Engineer: A lone phenylalanine sits on a helix beside an acidic loop at this site on a DprA winged helix domain-containing protein from Planctomycetia. The binder is an antibody Fv.

Target: MSASLWSTNYWPVEVVAEPHDHQPASLQEQVLAFLADGEVLTRVRLRDLLGVKNERLGQALESLEQAGRLRHTPAGWQRVD

Starting design: VH: QVQLVQSGAEVKKPGASVKVSCKASGYSSSDLKISWVRQAPGQGLEWMGVIRADGSTTYAQKLQGRVTMTTDTSTSTAYMELRSLRSDDTAVYYCARLSPSGLTVWGQGTTVTVSS VL: DIQMTQSPSSLSASVGDRVTITCRASEDVLLVLSWYQQKPGKAPKLLIYAARLLQTGVPSRFSGSGSGTDFTLTISSLQPEDFATYYCQQLYSNYTFGQGTKLEIK

Backbone model:
Amino acid sequence: MSASLWSTNYWPVEVVAEPHDHQPASLQEQVLAFLADGEVLTRVRLRDLLGVKNERLGQALESLEQAGRLRHTPAGWQRVD
Amino acid sequence: QVQLVQSGAEVKKPGASVKVSCKASGYSSSDLKISWVRQAPGQGLEWMGVIRADGSTTYAQKLQGRVTMTTDTSTSTAYMELRSLRSDDTAVYYCARLSPSGLTVWGQGTTVTVSS
Amino acid sequence: DIQMTQSPSSLSASVGDRVTITCRASEDVLLVLSWYQQKPGKAPKLLIYAARLLQTGVPSRFSGSGSGTDFTLTISSLQPEDFATYYCQQLYSNYTFGQGTKLEIK
Repeated sequence: MSASLWSTNYWPVEVVAEPHDHQPASLQEQVLAFLADGEVLTRVRLRDLLGVKNERLGQALESLEQAGRLRHTPAGWQRVD
Repeated sequence: QVQLVQSGAEVKKPGASVKVSCKASGYSSSDLKISWVRQAPGQGLEWMGVIRADGSTTYAQKLQGRVTMTTDTSTSTAYMELRSLRSDDTAVYYCARLSPSGLTVWGQGTTVTVSS
Repeated sequence: DIQMTQSPSSLSASVGDRVTITCRASEDVLLVLSWYQQKPGKAPKLLIYAARLLQTGVPSRFSGSGSGTDFTLTISSLQPEDFATYYCQQLYSNYTFGQGTKLEIK
């Protein structure tokens, strides 16, 4: 019946049964939210809006680009549809 | 310096329509997103909808079917038309520039009075 | 639509007071929340965006905090020009406003 009553984050060892993604889902969602409605924003602007370090933001942007969700232009980052 | 200048006050009877204009200056029309917000006397702000640079719109659910937002890119002017007016549509109607920061530049407001 | 509920609806305070106004969203709006100040007869003015960032020209006594569903606007030392109505607005989906908080002189 079981262990499902509590979060796997309480598991006593580093159990990978609830592995986190390399990219936090909420950071990618936040990037997409600020790029809504055809916005084009630089990495610096996104970093300042989101309050995260460059490396975390760069990883999120790269993941979204590789997934076909963003493109990088000379003016900055924008959503692909 | 972006400015939004709205058309003048209107008095209408119930059942009529009103069309408010919002002229943008000092801005590139390719980036312009305009949101419309109204405020009844003594009441709070009510979001009405947004029109984007590509002409696409999203309207508040409560106004679906009665509101139309359009733009004329040649004059950098946005329009909001509200049809089938009722007395509770009496309000100040604002246009505002929508950006990732929110509504950054506001028009001066247009008073629309609906009375029999 | 996402409902935004402000608390309190009104309050009275004196110059120099620390004032806190809250805003609660019916759904997660991440950080995509703005605060506005409105004085009678005038259009609203943007104060805070992205839940916590000050708009250019806004005094540092204003601050914002929160994420997700619970947000706070704080005025650290109230000034005479701060008596106004304050609105939150989520910009995650369909851009709804809170009902407003009227701040009056005590």

Analyst: Every structure and binding effect here is computed rather than measured, and may be mistaken. H: and L: mark the heavy and light chains, and target residues have no prefix. Numbering is sequential along each chain.

Engineer: What does H:K33->R do in CDR-H1?

Analyst: The lysine packs against D37, hydrogen-bonds to its backbone and forms a salt bridge with E39. Predicted affinity is lower than for the starting design, which remains our reference, the best so far. Arginine keeps both polar links, but the pose shifts, so its bulkier tip may fit this loop less well.

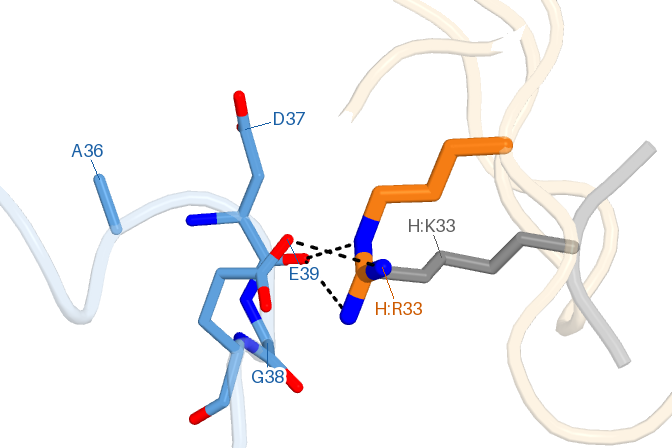
H:K33->R near D37 and E39, with the old side chain gray, the new one orange and target residues blue. Dashes in these pictures mark polar contacts in a single prediction; the discussion ignores those that don't recur across predictions.

Engineer: And L:L53->M, in CDR-L2?

Analyst: The leucine rests against the target's L49. The calculation favors the mutant, which becomes the reference. Methionine only grazes D48, L49 and G51, but in the shifted pose L:L31 meets Q30, and L:Y49 packs against and hydrogen-bonds to D48. The gain may come from those neighbors.

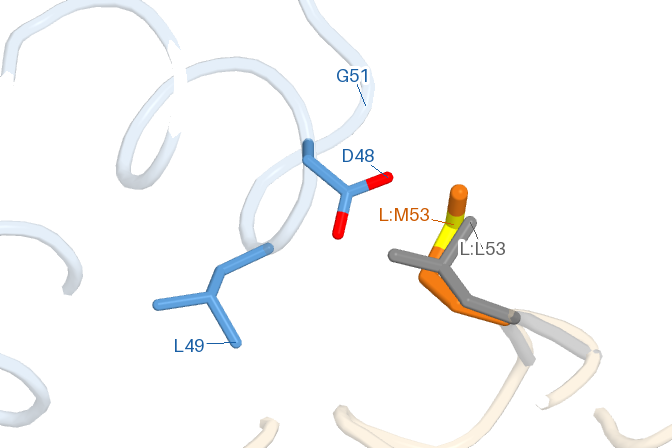
L:L53->M near D48, L49 and G51, with the old binder laid onto the new pose.

Engineer: What about H:R52->L?

Analyst: This CDR-H2 arginine lies against D37 and forms a salt bridge with it. Predicted affinity decreases sharply. No reliable pose emerges, plausibly because leucine offers the carboxylate neither charge nor hydrogen bonds.

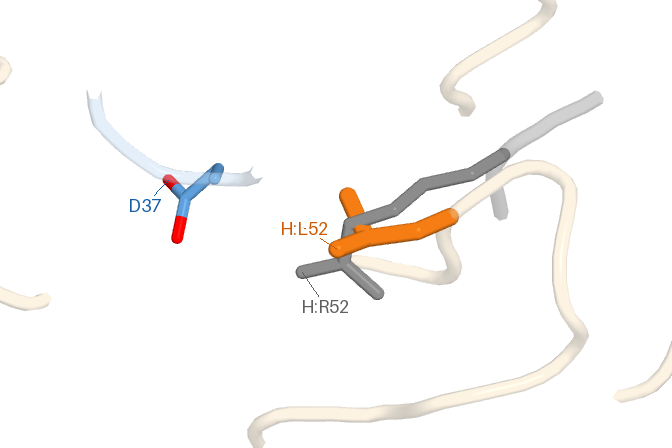
H:R52->L beside the target's D37.

Engineer: How does L:L30->R fare?

Analyst: In the reference, this CDR-L1 leucine touches A25. The predicted effect is negative. Arginine reaches both A25 and A33 as the pose moves, but alanine side chains cannot pair with its charge, which may explain the cost.

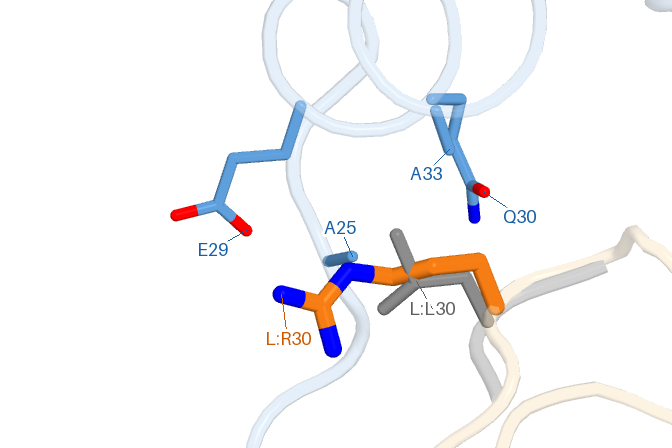
L:L30->R with A25, E29, Q30 and A33.

Engineer: What happens with H:K33->L?

Analyst: The lysine now forms salt bridges with both D37 and E39, besides its hydrogen bond to the D37 backbone. The mutant is strongly disfavored by the calculation and cannot be placed with confidence. Since arginine also falls short, the loop seems to want both the charge and the shape of lysine.

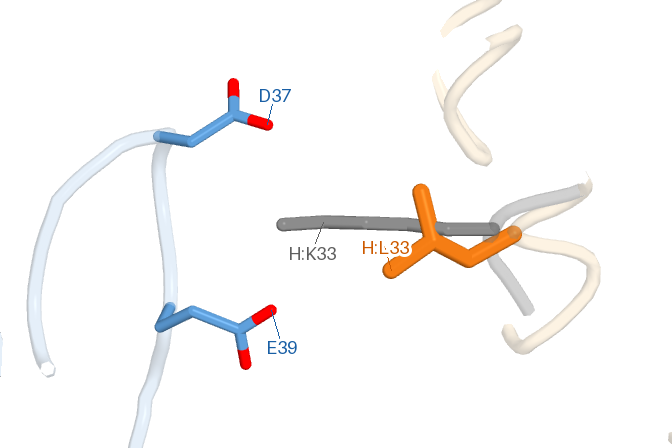
H:K33->L near D37 and E39, with the mutant laid onto the earlier design's pose.

Engineer: And H:R52->T?

Analyst: This replaces the arginine paired with D37 by a small polar residue. Predicted affinity is far lower, and the pose is uncertain. Threonine, like leucine, presumably lacks the reach and positive charge that suit D37.

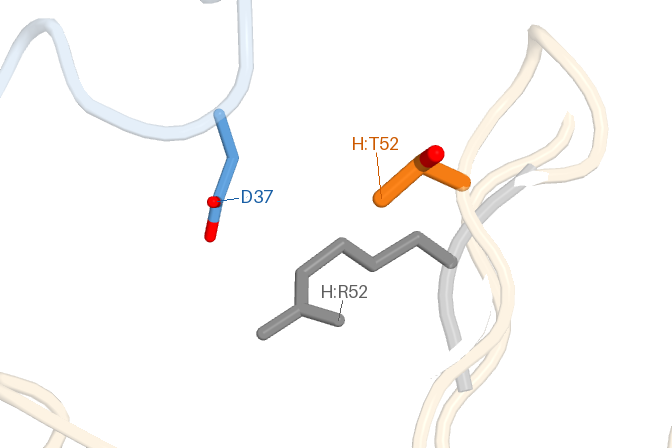
H:R52->T next to D37.

Engineer: In CDR-H3, what does H:S99->A change?

Analyst: The serine only brushes R45. Predicted affinity decreases. Alanine lightly touches E39, and the altered pose loses the hydrogen bond from H:S101 to R45 and the packing of L:Y49 against D48. The hydroxyl may help position the loop.

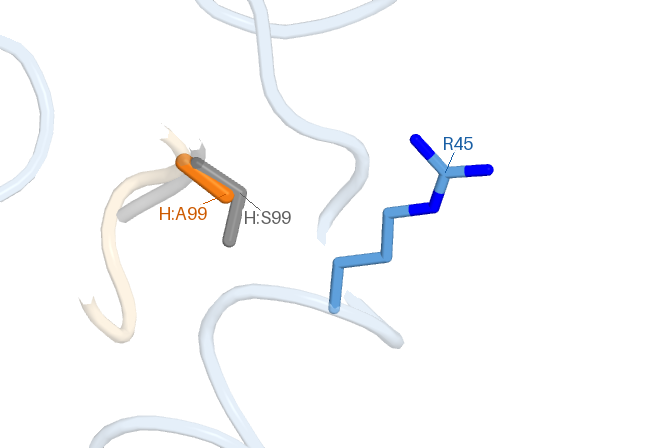
H:S99->A near the target's R45.

Engineer: What about H:R52->A + H:S101->M + L:L30->V?

Analyst: The arginine pairs with D37, the CDR-H3 serine hydrogen-bonds to R45, and the leucine touches A25. The predicted effect is strongly negative. Alanine has no steady contact, methionine skims R45 and L49, and valine meets A25, Q30 and A33. The pose shifts, breaking the H:K33 salt bridge to D37 and the L:Y49 contacts with D48. The other H:R52 mutants make that loss a likely contributor, though the three mutations cannot be separated.

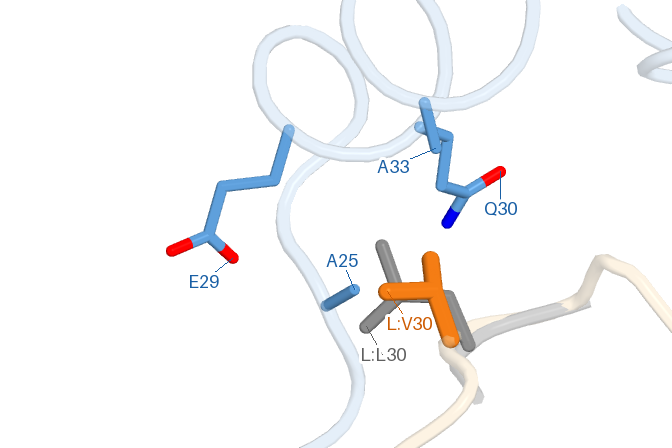
L:L30->V with A25, E29, Q30 and A33.

Engineer: How does L:Y49->R + L:A50->S + L:R52->Q compare?

Analyst: The framework tyrosine hydrogen-bonds to D48 and lies against D48 and L49. In CDR-L2, the alanine touches F34 and L49, and the arginine hydrogen-bonds to the L50 backbone. The calculation disfavors the combination. In the shifted pose, L:S50 keeps the packing and adds a hydrogen bond to the L49 backbone, but L:R49 makes only glancing contact and L:Q52 none that lasts. The new bond probably cannot repay those losses.

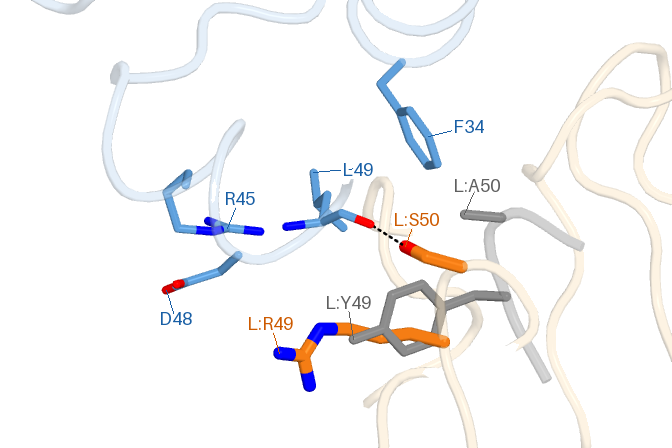
L:Y49->R + L:A50->S among F34, R45, D48 and L49.

Engineer: And H:P100->S?

Analyst: This CDR-H3 proline nestles against E39, L41 and L49. With serine, predicted affinity is much lower, and no dependable pose is found. The proline ring likely supplies both nonpolar surface and a stiffened loop.

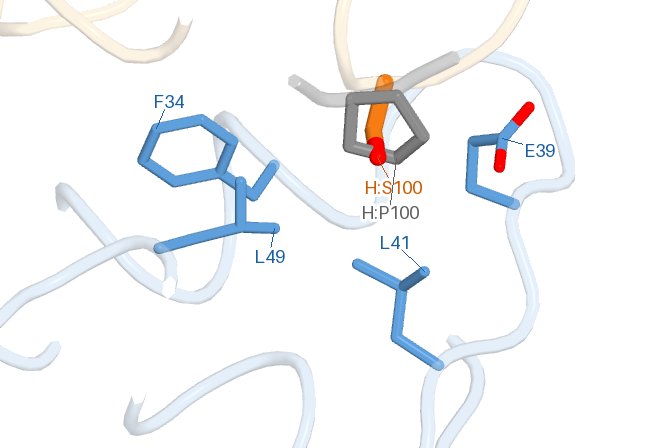
H:P100->S with F34, E39, L41 and L49.

Engineer: What does L:L31->F do in CDR-L1?

Analyst: The leucine contacts Q30 and F34. Predicted affinity decreases greatly. Phenylalanine keeps only Q30, and as the pose moves, L:Y49 loses its hold on D48. The rigid ring may be too large to settle beside F34.

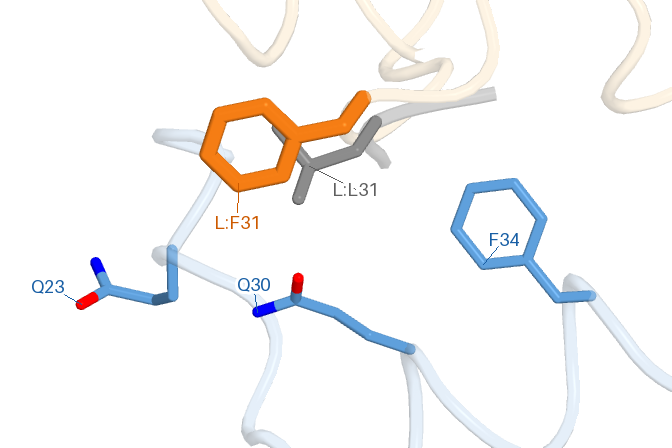
L:L31->F near Q23, Q30 and F34.

Engineer: What about H:S29->F + H:L103->D + L:M53->L?

Analyst: Neither H:S29 in CDR-H1 nor H:L103 in CDR-H3 steadily touches the target, while the methionine grazes D48, L49 and G51. Predicted affinity increases, so all three mutations enter the reference.

The restored leucine rests on L49, and H:F29 and H:D103 make no steady contact. With the pose shifted, H:P100 trades L41 for F34, and H:S101 takes up L41. H:K33 packs against D37 but loses that salt bridge, and L:Y49 loses its hydrogen bond to D48. These mixed changes do not clearly explain the gain, and no single mutation can take credit.

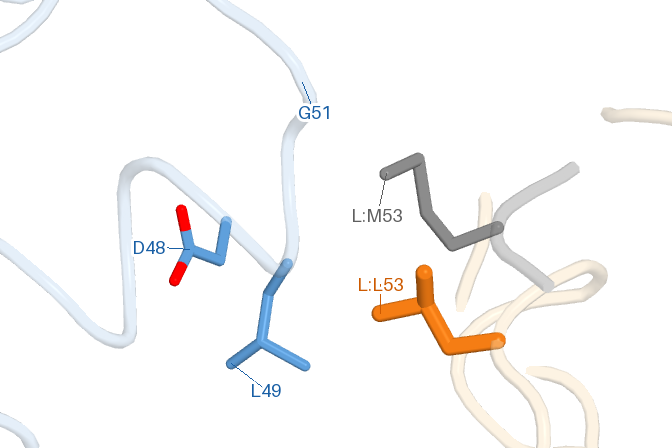
L:M53->L beside D48, L49 and G51.

Engineer: How does L:Y49->K fare?

Analyst: The tyrosine now lies against the target's L49. The predicted effect is positive, making this the new reference. Lysine sits near R45, a like charge, so its own contact does not explain the result. Elsewhere, H:K33 regains its D37 salt bridge and L:R52 bonds to the backbone of L50 instead of D48, while hydrogen bonds from H:S101 to R45 and L:Y95 to D37 disappear. The benefit may be indirect.

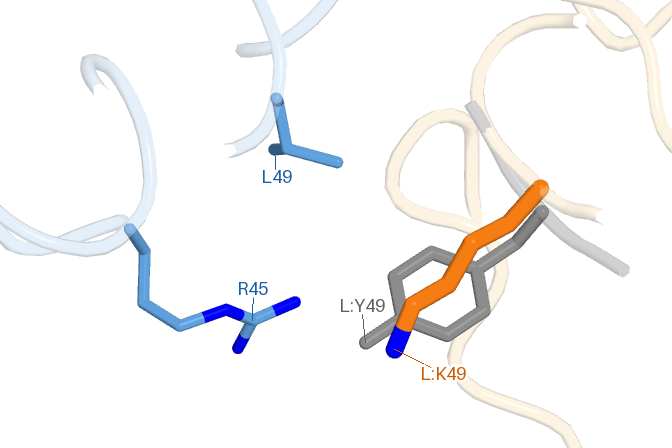
L:Y49->K near the target's R45 and L49.

Engineer: And H:D103->L + L:V32->L + L:Y92->L?

Analyst: In this reference the aspartate forms a salt bridge with R45, the CDR-L1 valine touches F34, and the CDR-L3 tyrosine touches A33. The calculation strongly disfavors the mutant. L:L32 reaches A33 and F34, but the other two leucines find no steady partner. The pose shifts, H:K33 loses its bond to the D37 backbone, H:P100 swaps F34 for L41, and H:S101 leaves L41. Losing the salt bridge and the tyrosine's packing may both matter, though neither is isolated.

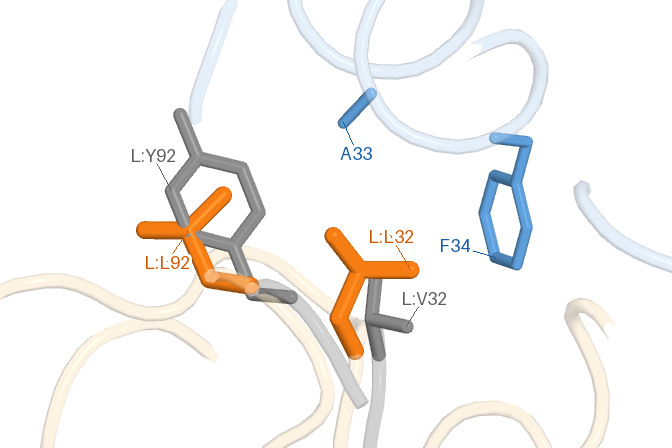
L:V32->L + L:Y92->L near A33 and F34, with the old binder laid onto the new pose.

Engineer: What happens with L:A50->D?

Analyst: The alanine's methyl group sits against F34. Predicted affinity is far lower, with no trustworthy pose. Burying a carboxylate against that ring would probably strip away its water with little in return.

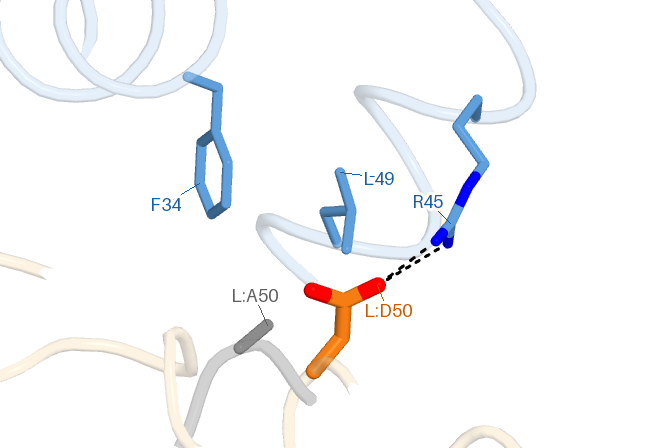
L:A50->D with F34, R45 and L49.

Engineer: Which design is best overall?

Analyst: The one carrying H:S29->F + H:L103->D + L:Y49->K, with L:L53 back as it starts. Its predicted affinity is far higher than the starting design's, and its interface is modelled with confidence.

Final design: VH: QVQLVQSGAEVKKPGASVKVSCKASGYSFSDLKISWVRQAPGQGLEWMGVIRADGSTTYAQKLQGRVTMTTDTSTSTAYMELRSLRSDDTAVYYCARLSPSGDTVWGQGTTVTVSS VL: DIQMTQSPSSLSASVGDRVTITCRASEDVLLVLSWYQQKPGKAPKLLIKAARLLQTGVPSRFSGSGSGTDFTLTISSLQPEDFATYYCQQLYSNYTFGQGTKLEIK

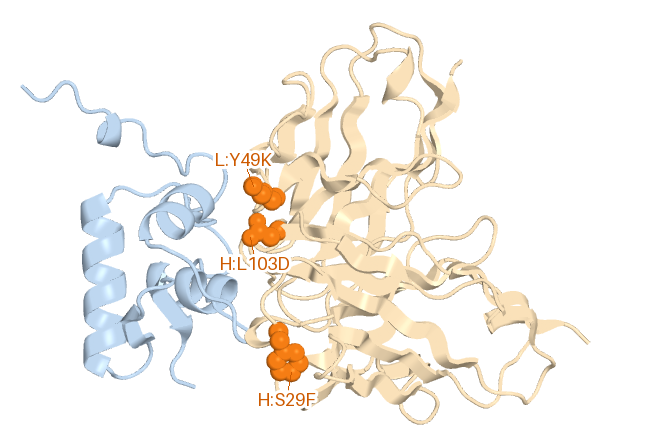
The final complex, with the target pale blue, the binder pale orange and side chains that differ from the start as orange spheres.

Engineer: So what does this target want from a binder?

Analyst: The predictions favor positive charges facing the acidic loop: H:K33 at D37 and E39, and H:R52 at D37. In the final model, H:R97 also pairs with E39, and acidic H:D103 with R45. Around F34 they favor compact nonpolar side chains, namely H:P100, L:L31 and L:A50, with L:V32 alongside and L:Y92 on A33. L:L53 covers L49, while L:R52 hydrogen-bonds to the nearby backbone. They also prefer H:S99 to alanine and L:K49 to tyrosine, perhaps indirectly, and the role of H:F29 is unexplained.

They argue against neutral replacements for H:K33 or H:R52, and even arginine for H:K33. They also disfavor serine for H:P100, an aromatic ring for L:L31, arginine for L:L30 and an acid against F34.